# Shaping a minibinder against a DUF3276 family protein

The target was a DUF3276 family protein from Spirochaetaceae.

Target sequence: MGKRGELFTEKLFSENGSKTYFFNVKENRFGDYFLNIVESSKNDNGRFDRYSIIVFEEDLDLFVSDFRKAATAAKEMDSEYMKELRTGSGKRVYTFHVKKSSRGDFNLIIGESRSNYSGSFQNESIKVFTEDLEKFLENFEKSVAFIESK

Starting binder sequence: SAAAEARAEQLEALFKRRLVPHANEFKARADEAFARGRITEQQQQERRQDTDDDANEILYFFIRHLRRNPGATVADVQEFLQEYREHREQQ

Structure prediction before any mutation:
């Protein structure tokens, strides 16, 4: 369910049922847009852990470019891949990893490192299994298209 | 300019200092609701995460505001704190 200020929301269930992804576009009251990608994953206790990546409008073009390269590498299932993207402010770093799983598949892992409001350093990581990658990308592109239409 | 950057850093630090107790207040409300049996542990943790996420979002927008508005003052700190608080009260 969308929060106040959400303009766009898409939801994706992983094929194995362990993860739900949300693709949210939000606007603050000052007219700034941002993309929020959330993974909700069931843990061993039956509870859900939440991981959240936030991409602000000023960083979106570069984020989308690096995301697409990593997604292509993951689809090729050929070799591992890593790219780091530092924002213009230097306070936020994104990582795009393609890592081989124990099953031999190549997972896409999107990370964000940031200094939070309390001064602590925080790392967030979203994992996309190979079987979910195509649908994940489709929903990602819908959210980007929505921002671009504005 | 170096002076404008120093002023912006001072306002950012002030904003963070004032934001923390507001976030802690909302987390305490979630903790109390759980302790009184009004919500589940999962709901408690979700509300706590929402509180932190919203704080990080408003911090980002405040920092952007400072970059776009070299004349920003403590009044701007209060405006953004009020925005955060209004948003959390509606959740």

Nothing here was measured: every structure was predicted, and every outcome reflected a computed score for the modelled interface.

## Beside the target's Asp32 and Glu58

Our first substitution was Arg64→Val, in the binder's second helix, and it was predicted to improve binding. The arginine had formed salt bridges with the target's Asp32 and Glu58, whereas valine only grazed Asp32. Elsewhere, binder Asn56 gained a hydrogen bond to target Gln122. Those contacts did not readily explain why giving up salt bridges should help, but the Val64 design became the baseline.

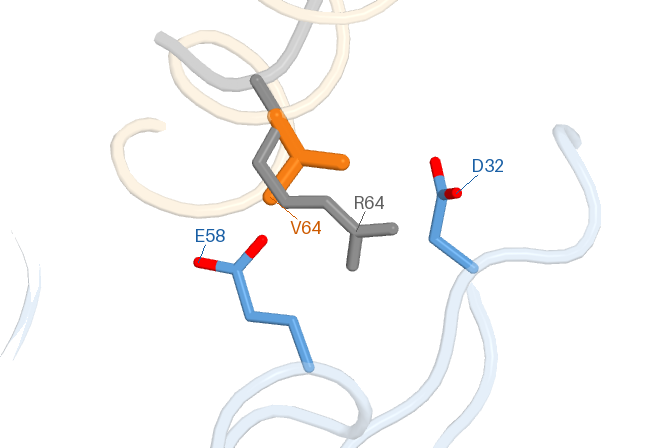
Binder Arg64→Val, with the old side chain in gray, the new one in orange, and target Asp32 and Glu58 in blue. These views use one predicted model apiece and draw its polar contacts as dashes; the description keeps to bonds found in a majority of the models.

## Around the target's Tyr117 and Phe56

Round two brought Val20→Thr in the first helix, and the design ranked worse. Valine had rested against Tyr117 and Ser118 in a target loop; threonine kept only the tyrosine contact. Because these side chains are similar in shape, the likely cost was putting a hydroxyl where a methyl group fitted better. Valine stayed.

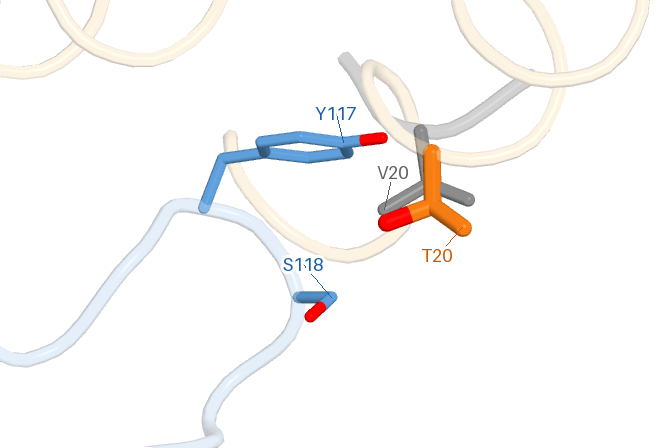
Binder Val20→Thr beside target Tyr117 and Ser118.

With Gln49→Gly/Leu59→Phe, both in the second helix, the modelled interface deteriorated. Glycine gave up the glutamine's hydrogen bond to the backbone of target Arg50. Phenylalanine reached target Asn116 as well as Tyr117, but the hydrogen bonds from binder Lys27 to Tyr117 and from binder Asn56 to target Gln122 disappeared. Either a helix-weakening glycine or a crowding ring could have been responsible, and neither was kept.

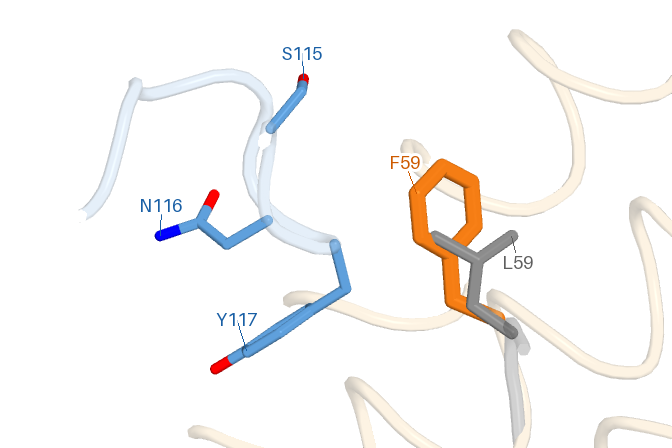
Binder Leu59→Phe with target Ser115, Asn116 and Tyr117.

Next came Asp52→Leu, which ranked far worse. From the second helix, the aspartate had both touched target Tyr117 and hydrogen-bonded to it. With leucine, the complex could not be modelled reliably, so we had no new contacts to inspect. A reasonable inference was that the tyrosine needed a polar partner here, which a hydrocarbon could not supply.

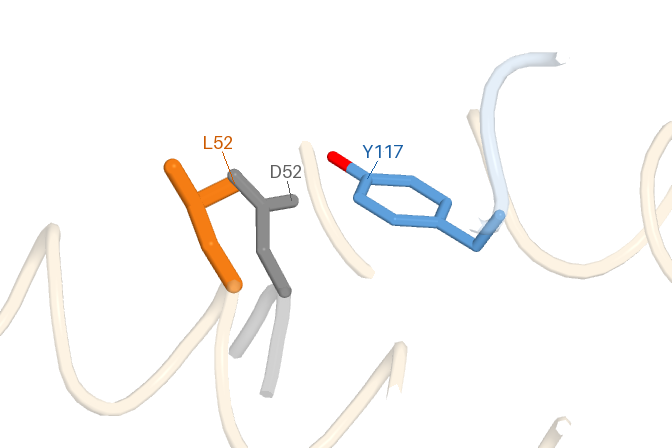
Binder Asp52→Leu next to target Tyr117.

In round five, Tyr60→Trp left the ranking essentially unchanged. The larger ring preserved this second-helix position's contact with target Phe56 and extended to Arg92, while binder Glu57 and Ile58 picked up contacts with target Met1. There seemed to be room for another aromatic side chain, but touching more of the target brought no clear benefit. The baseline retained tyrosine.

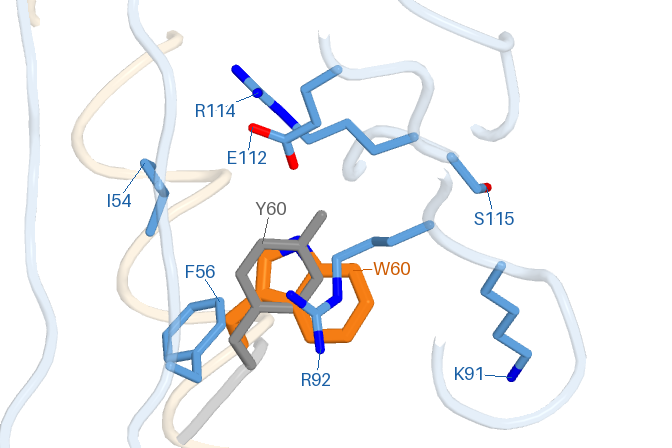
Binder Tyr60→Trp among target residues including Ile54, Phe56, Arg92 and Arg114.

One helical turn away, Asn56→Phe was predicted to impair binding severely. Asparagine had lain against target Asn116 and hydrogen-bonded to Gln122 and the backbone of Tyr117. Phenylalanine instead met the target's Ile54, Phe56 and Arg114. Its ring could not reproduce those bonds, and the new packing apparently made a poor replacement for a polar hold on the loop.

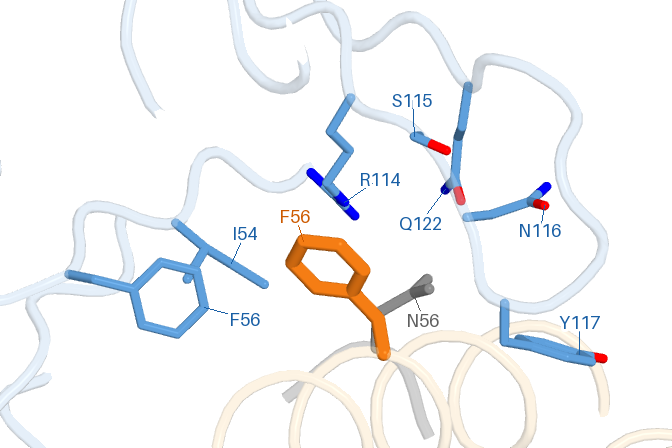
Binder Asn56→Phe with target residues including Ile54, Phe56, Arg114, Tyr117 and Gln122.

Round seven paired Lys16→Met/Ile58→Ser, and the modelled interface improved. In the first helix, lysine had merely brushed the target loop, whereas methionine laid its flexible, nonpolar chain against Tyr117. In the second, isoleucine had lacked a consistent partner, whereas serine hydrogen-bonded to target Arg4. Binder Glu57, Phe61 and Val64 also gained packing, although Lys27 lost its bond to target Tyr117. Both substitutions made chemical sense, but neither was tested alone, so we could not assign the credit. They entered the baseline together.

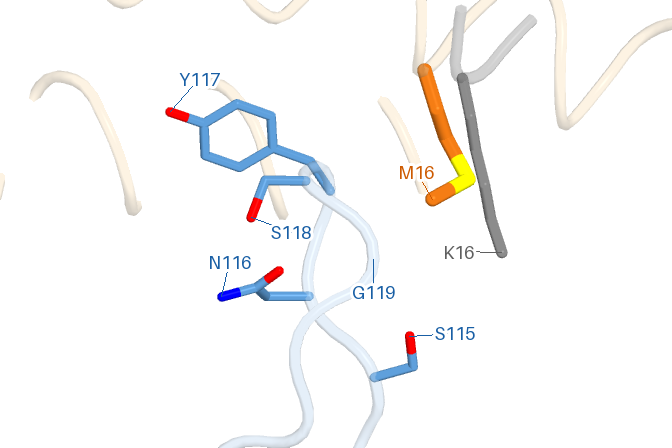
Binder Lys16→Met beside the target segment from Ser115 to Gly119, including Tyr117.

Against that new baseline, Leu19→Tyr was far inferior by the score. This first-helix leucine had been part of the nonpolar surface around target Tyr117. The variant gave no trustworthy binding arrangement, so any explanation was tentative: a longer, rigid ring with a polar tip may have intruded on the space the target's own tyrosine needed.

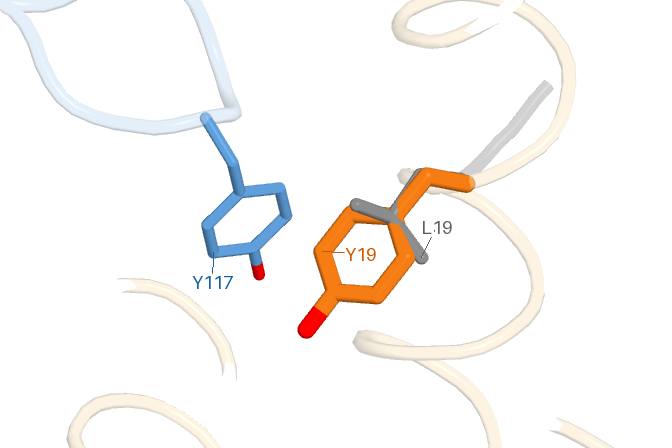
Binder Leu19→Tyr near target Tyr117, with the variant superimposed on the earlier design's pose.

## Across the target's strands and their neighbors

Round nine introduced Glu57→Leu in the binder's second helix, and predicted binding stayed about level. Glutamate had made a salt bridge with target Lys26 and leaned on Phe34. Leucine kept only the Phe34 contact, and some nearby interactions lapsed as well. Perhaps a more hydrophobic partner for that ring offset the losses. The salt bridge looked dispensable, though the baseline kept its glutamate.

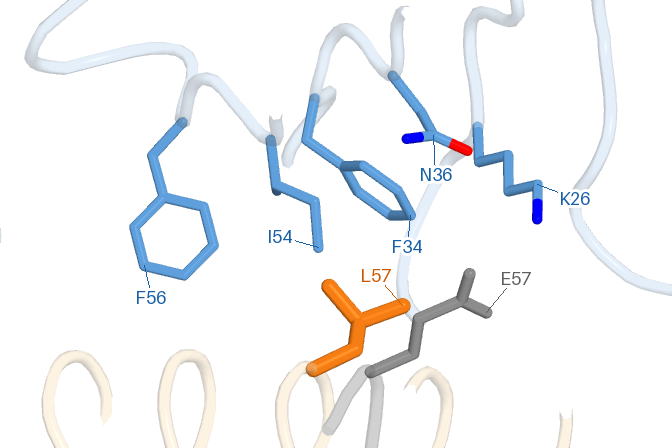
Binder Glu57→Leu with target residues including Lys26, Phe34 and Asn36.

At the same position, Glu57→Arg ranked worse. Arginine still touched target Phe34 and added a hydrogen bond to Asn36, but it placed a positive charge close to Lys26. Binder Asp54 and Ser58 also lost their hydrogen bonds to target Arg4. Read alongside the leucine result, this suggested that the site tolerated removal of the negative charge more readily than its reversal.

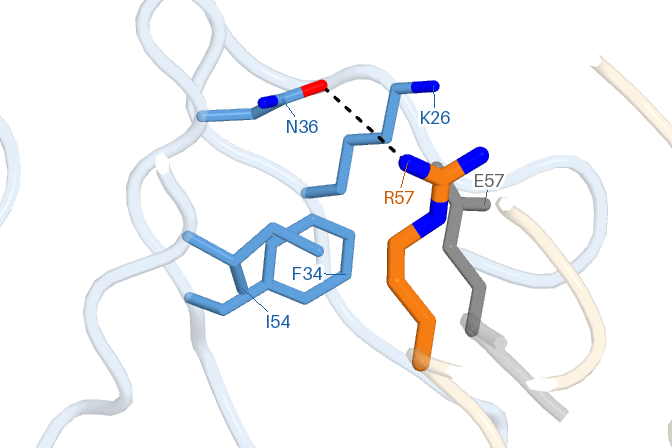
Binder Glu57→Arg with target Lys26, Phe34, Asn36 and Ile54.

The pair Tyr60→Glu/His87→Arg was predicted to impair binding. Glutamate remained against target Phe56 and even formed a salt bridge with Arg92. In the third helix, however, the new arginine abandoned the histidine's contact with target Arg4, and binder Asp54 and Ser58 again let go of that residue. Repulsion between arginines was one plausible cause and loss of the aromatic ring at position 60 another; this round could not separate them.

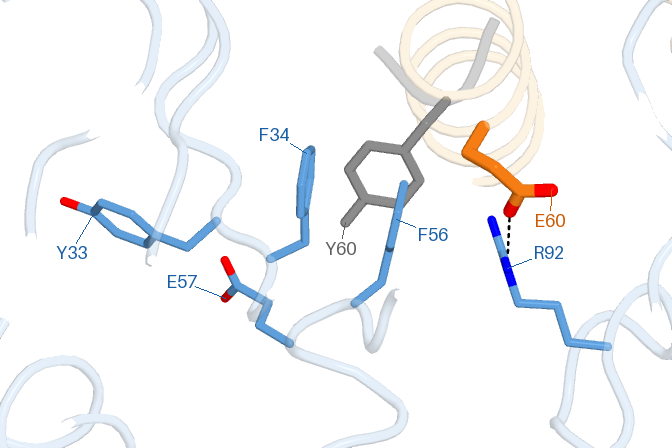
Binder Tyr60→Glu among target residues including Phe34, Phe56 and Arg92.

In round twelve, Arg67→Glu proved inferior by the score. The arginine, late in the second helix, had formed a salt bridge with target Glu58, and the substitution left negative charges side by side. Their repulsion probably outweighed the return of the hydrogen bond between binder Lys27 and target Tyr117. The baseline did not change.

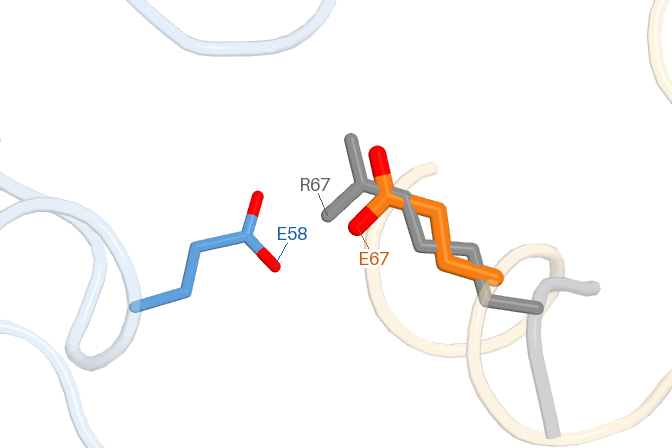
Binder Arg67→Glu opposite target Glu58.

Then came Phe61→Tyr, and the modelled interface deteriorated. From the second helix, phenylalanine had nestled against target Glu27, Asn28 and Phe34. Tyrosine hydrogen-bonded to target Asn28 and Asp32 and touched Phe30, and the binder shifted its position. New polar contacts appeared elsewhere, but binder Glu41 and Gln49 lost hold of target Arg47 and Arg50. Satisfying the added hydroxyl may have drawn the ring out of a better seat.

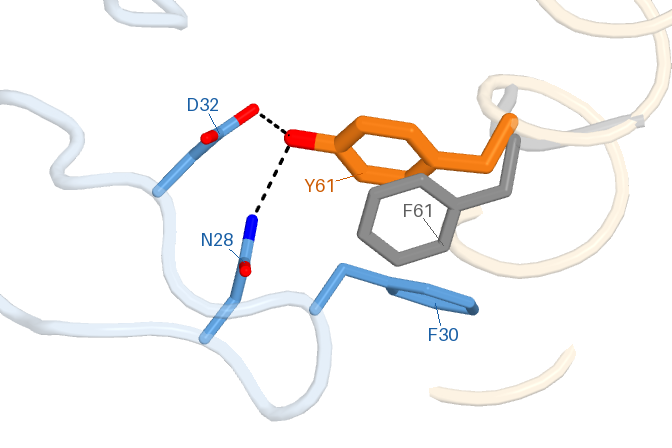
Binder Phe61→Tyr with target Asn28, Phe30 and Asp32, the old binder overlaid on the new pose.

Gln42→Leu, early in the second helix, ranked below the baseline. Glutamine had only skimmed target Arg47 and Phe48, and leucine made just a glancing contact with Phe48, so the local change explained little. Farther away, hydrogen bonds from binder Gln49 to target Arg50 and from binder Asp54 to target Arg4 were lost, which hinted at an indirect effect.

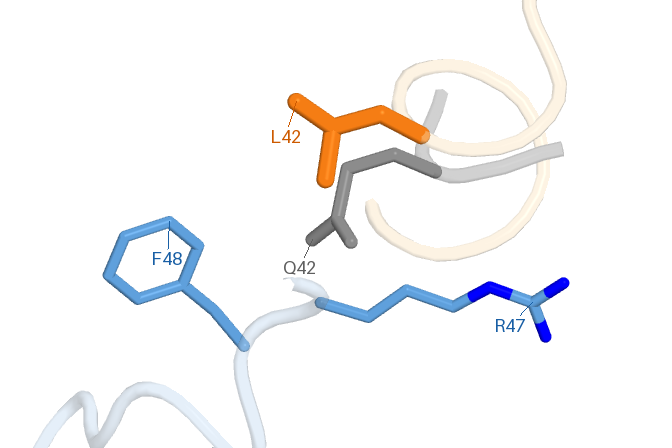
Binder Gln42→Leu near target Arg47 and Phe48.

## Back at the target's Tyr117 loop

Round fifteen combined Asp52→Lys/Glu79→Arg and was predicted to impair binding greatly. It removed both the aspartate that hydrogen-bonded to target Tyr117 and a third-helix glutamate that formed a salt bridge with target Arg29. No dependable model of the complex emerged. The earlier leucine result made position 52 a strong suspect, but a positive charge facing Arg29 could also have contributed.

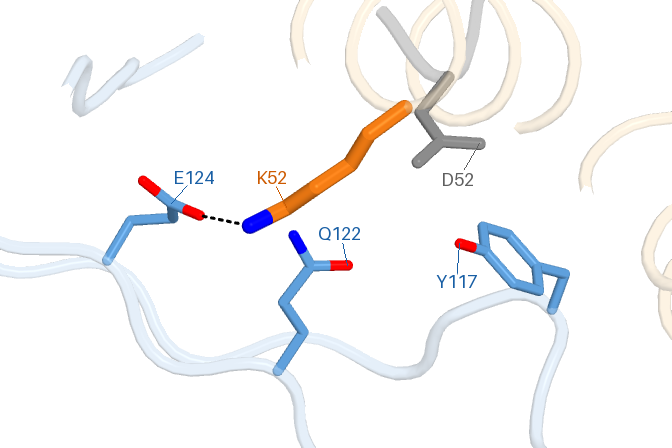
Binder Asp52→Lys with target Tyr117, Gln122 and Glu124.

With Ala23→Leu in the first helix, the design ranked far worse. Both side chains touched target Tyr117, and binder Lys27 even regained its hydrogen bond there, while binder Val20 lost contact with target Ser118. Such modest changes hardly accounted for so large a drop. Possibly the small alanine let the loop settle closely and leucine's bulk disturbed that fit. Alanine was retained.

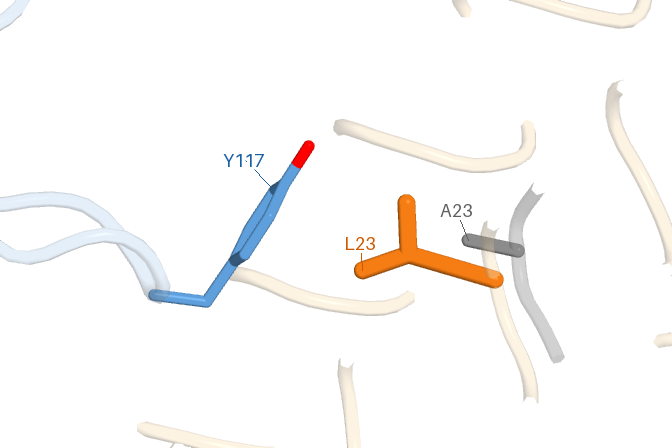
Binder Ala23→Leu against target Tyr117.

## At the target's Glu57 and Glu58

Round seventeen made the substitution Arg67→His, which was far superior by the score. The salt bridge to target Glu58 gave way to a hydrogen bond and close packing with the same residue. Binder Glu57 gained a salt bridge to target Arg4, binder Phe61 reached target Lys26, and binder Arg68 bonded to the backbone of target Gly31. Meanwhile, binder Glu41 and Gln49 released target Arg47 and Arg50.

Histidine is compact and can donate a hydrogen bond without the repulsion that glutamate would bring. It may therefore have let this end of the helix sit more snugly, and it was carried forward.

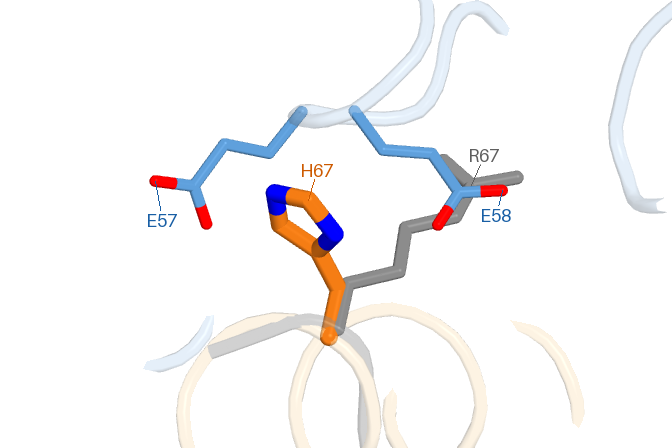
Binder Arg67→His with target Glu57 and Glu58, the old binder overlaid on the new pose.

## The interface as a whole

The best design carried Lys16→Met/Ile58→Ser/Arg64→Val/Arg67→His. It ranked far better than the start, and its interface was predicted with confidence.

Final binder sequence: SAAAEARAEQLEALFMRRLVPHANEFKARADEAFARGRITEQQQQERRQDTDDDANESLYFFIVHLHRNPGATVADVQEFLQEYREHREQQ

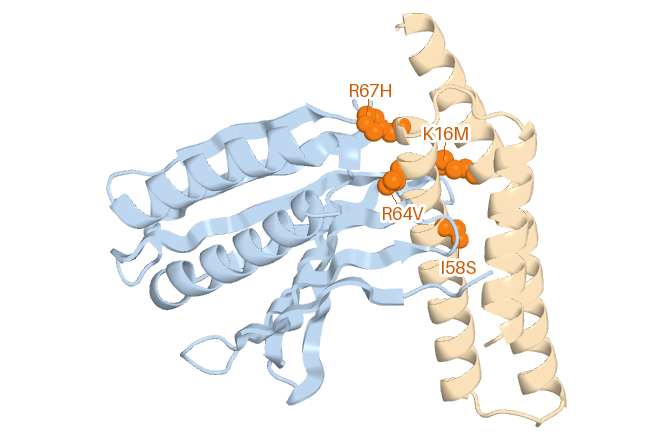
The final complex, with the target in pale blue, the binder in pale orange, and side chains that differ from the start as orange spheres.

So what did this target want? Above all, the predictions favored a close-fitting pocket for its Tyr117. The binder lined that pocket with nonpolar Met16, Leu19, Val20 and Leu59 and with small Ala23 and Ala55, while Asp52 and Asn56 supplied hydrogen bonds. Extra bulk at 19 or 23, or a hydrophobic replacement at 52 or 56, brought large predicted losses.

Along the binder's second helix, the predictions favored an aromatic ring at 60, phenylalanine over tyrosine at 61, and glutamate or leucine over arginine at 57. Facing the target's acidic Asp32 and Glu58, valine at 64 and histidine at 67 each outranked a salt-bridging arginine. Binder Ser58 and His87 engaged target Arg4, though their separate contributions remained unresolved.

The changes to avoid, by these predictions, were crowding the tyrosine pocket, replacing its polar residues at 52 and 56, and placing like charges beside the target's Lys26 or Glu58.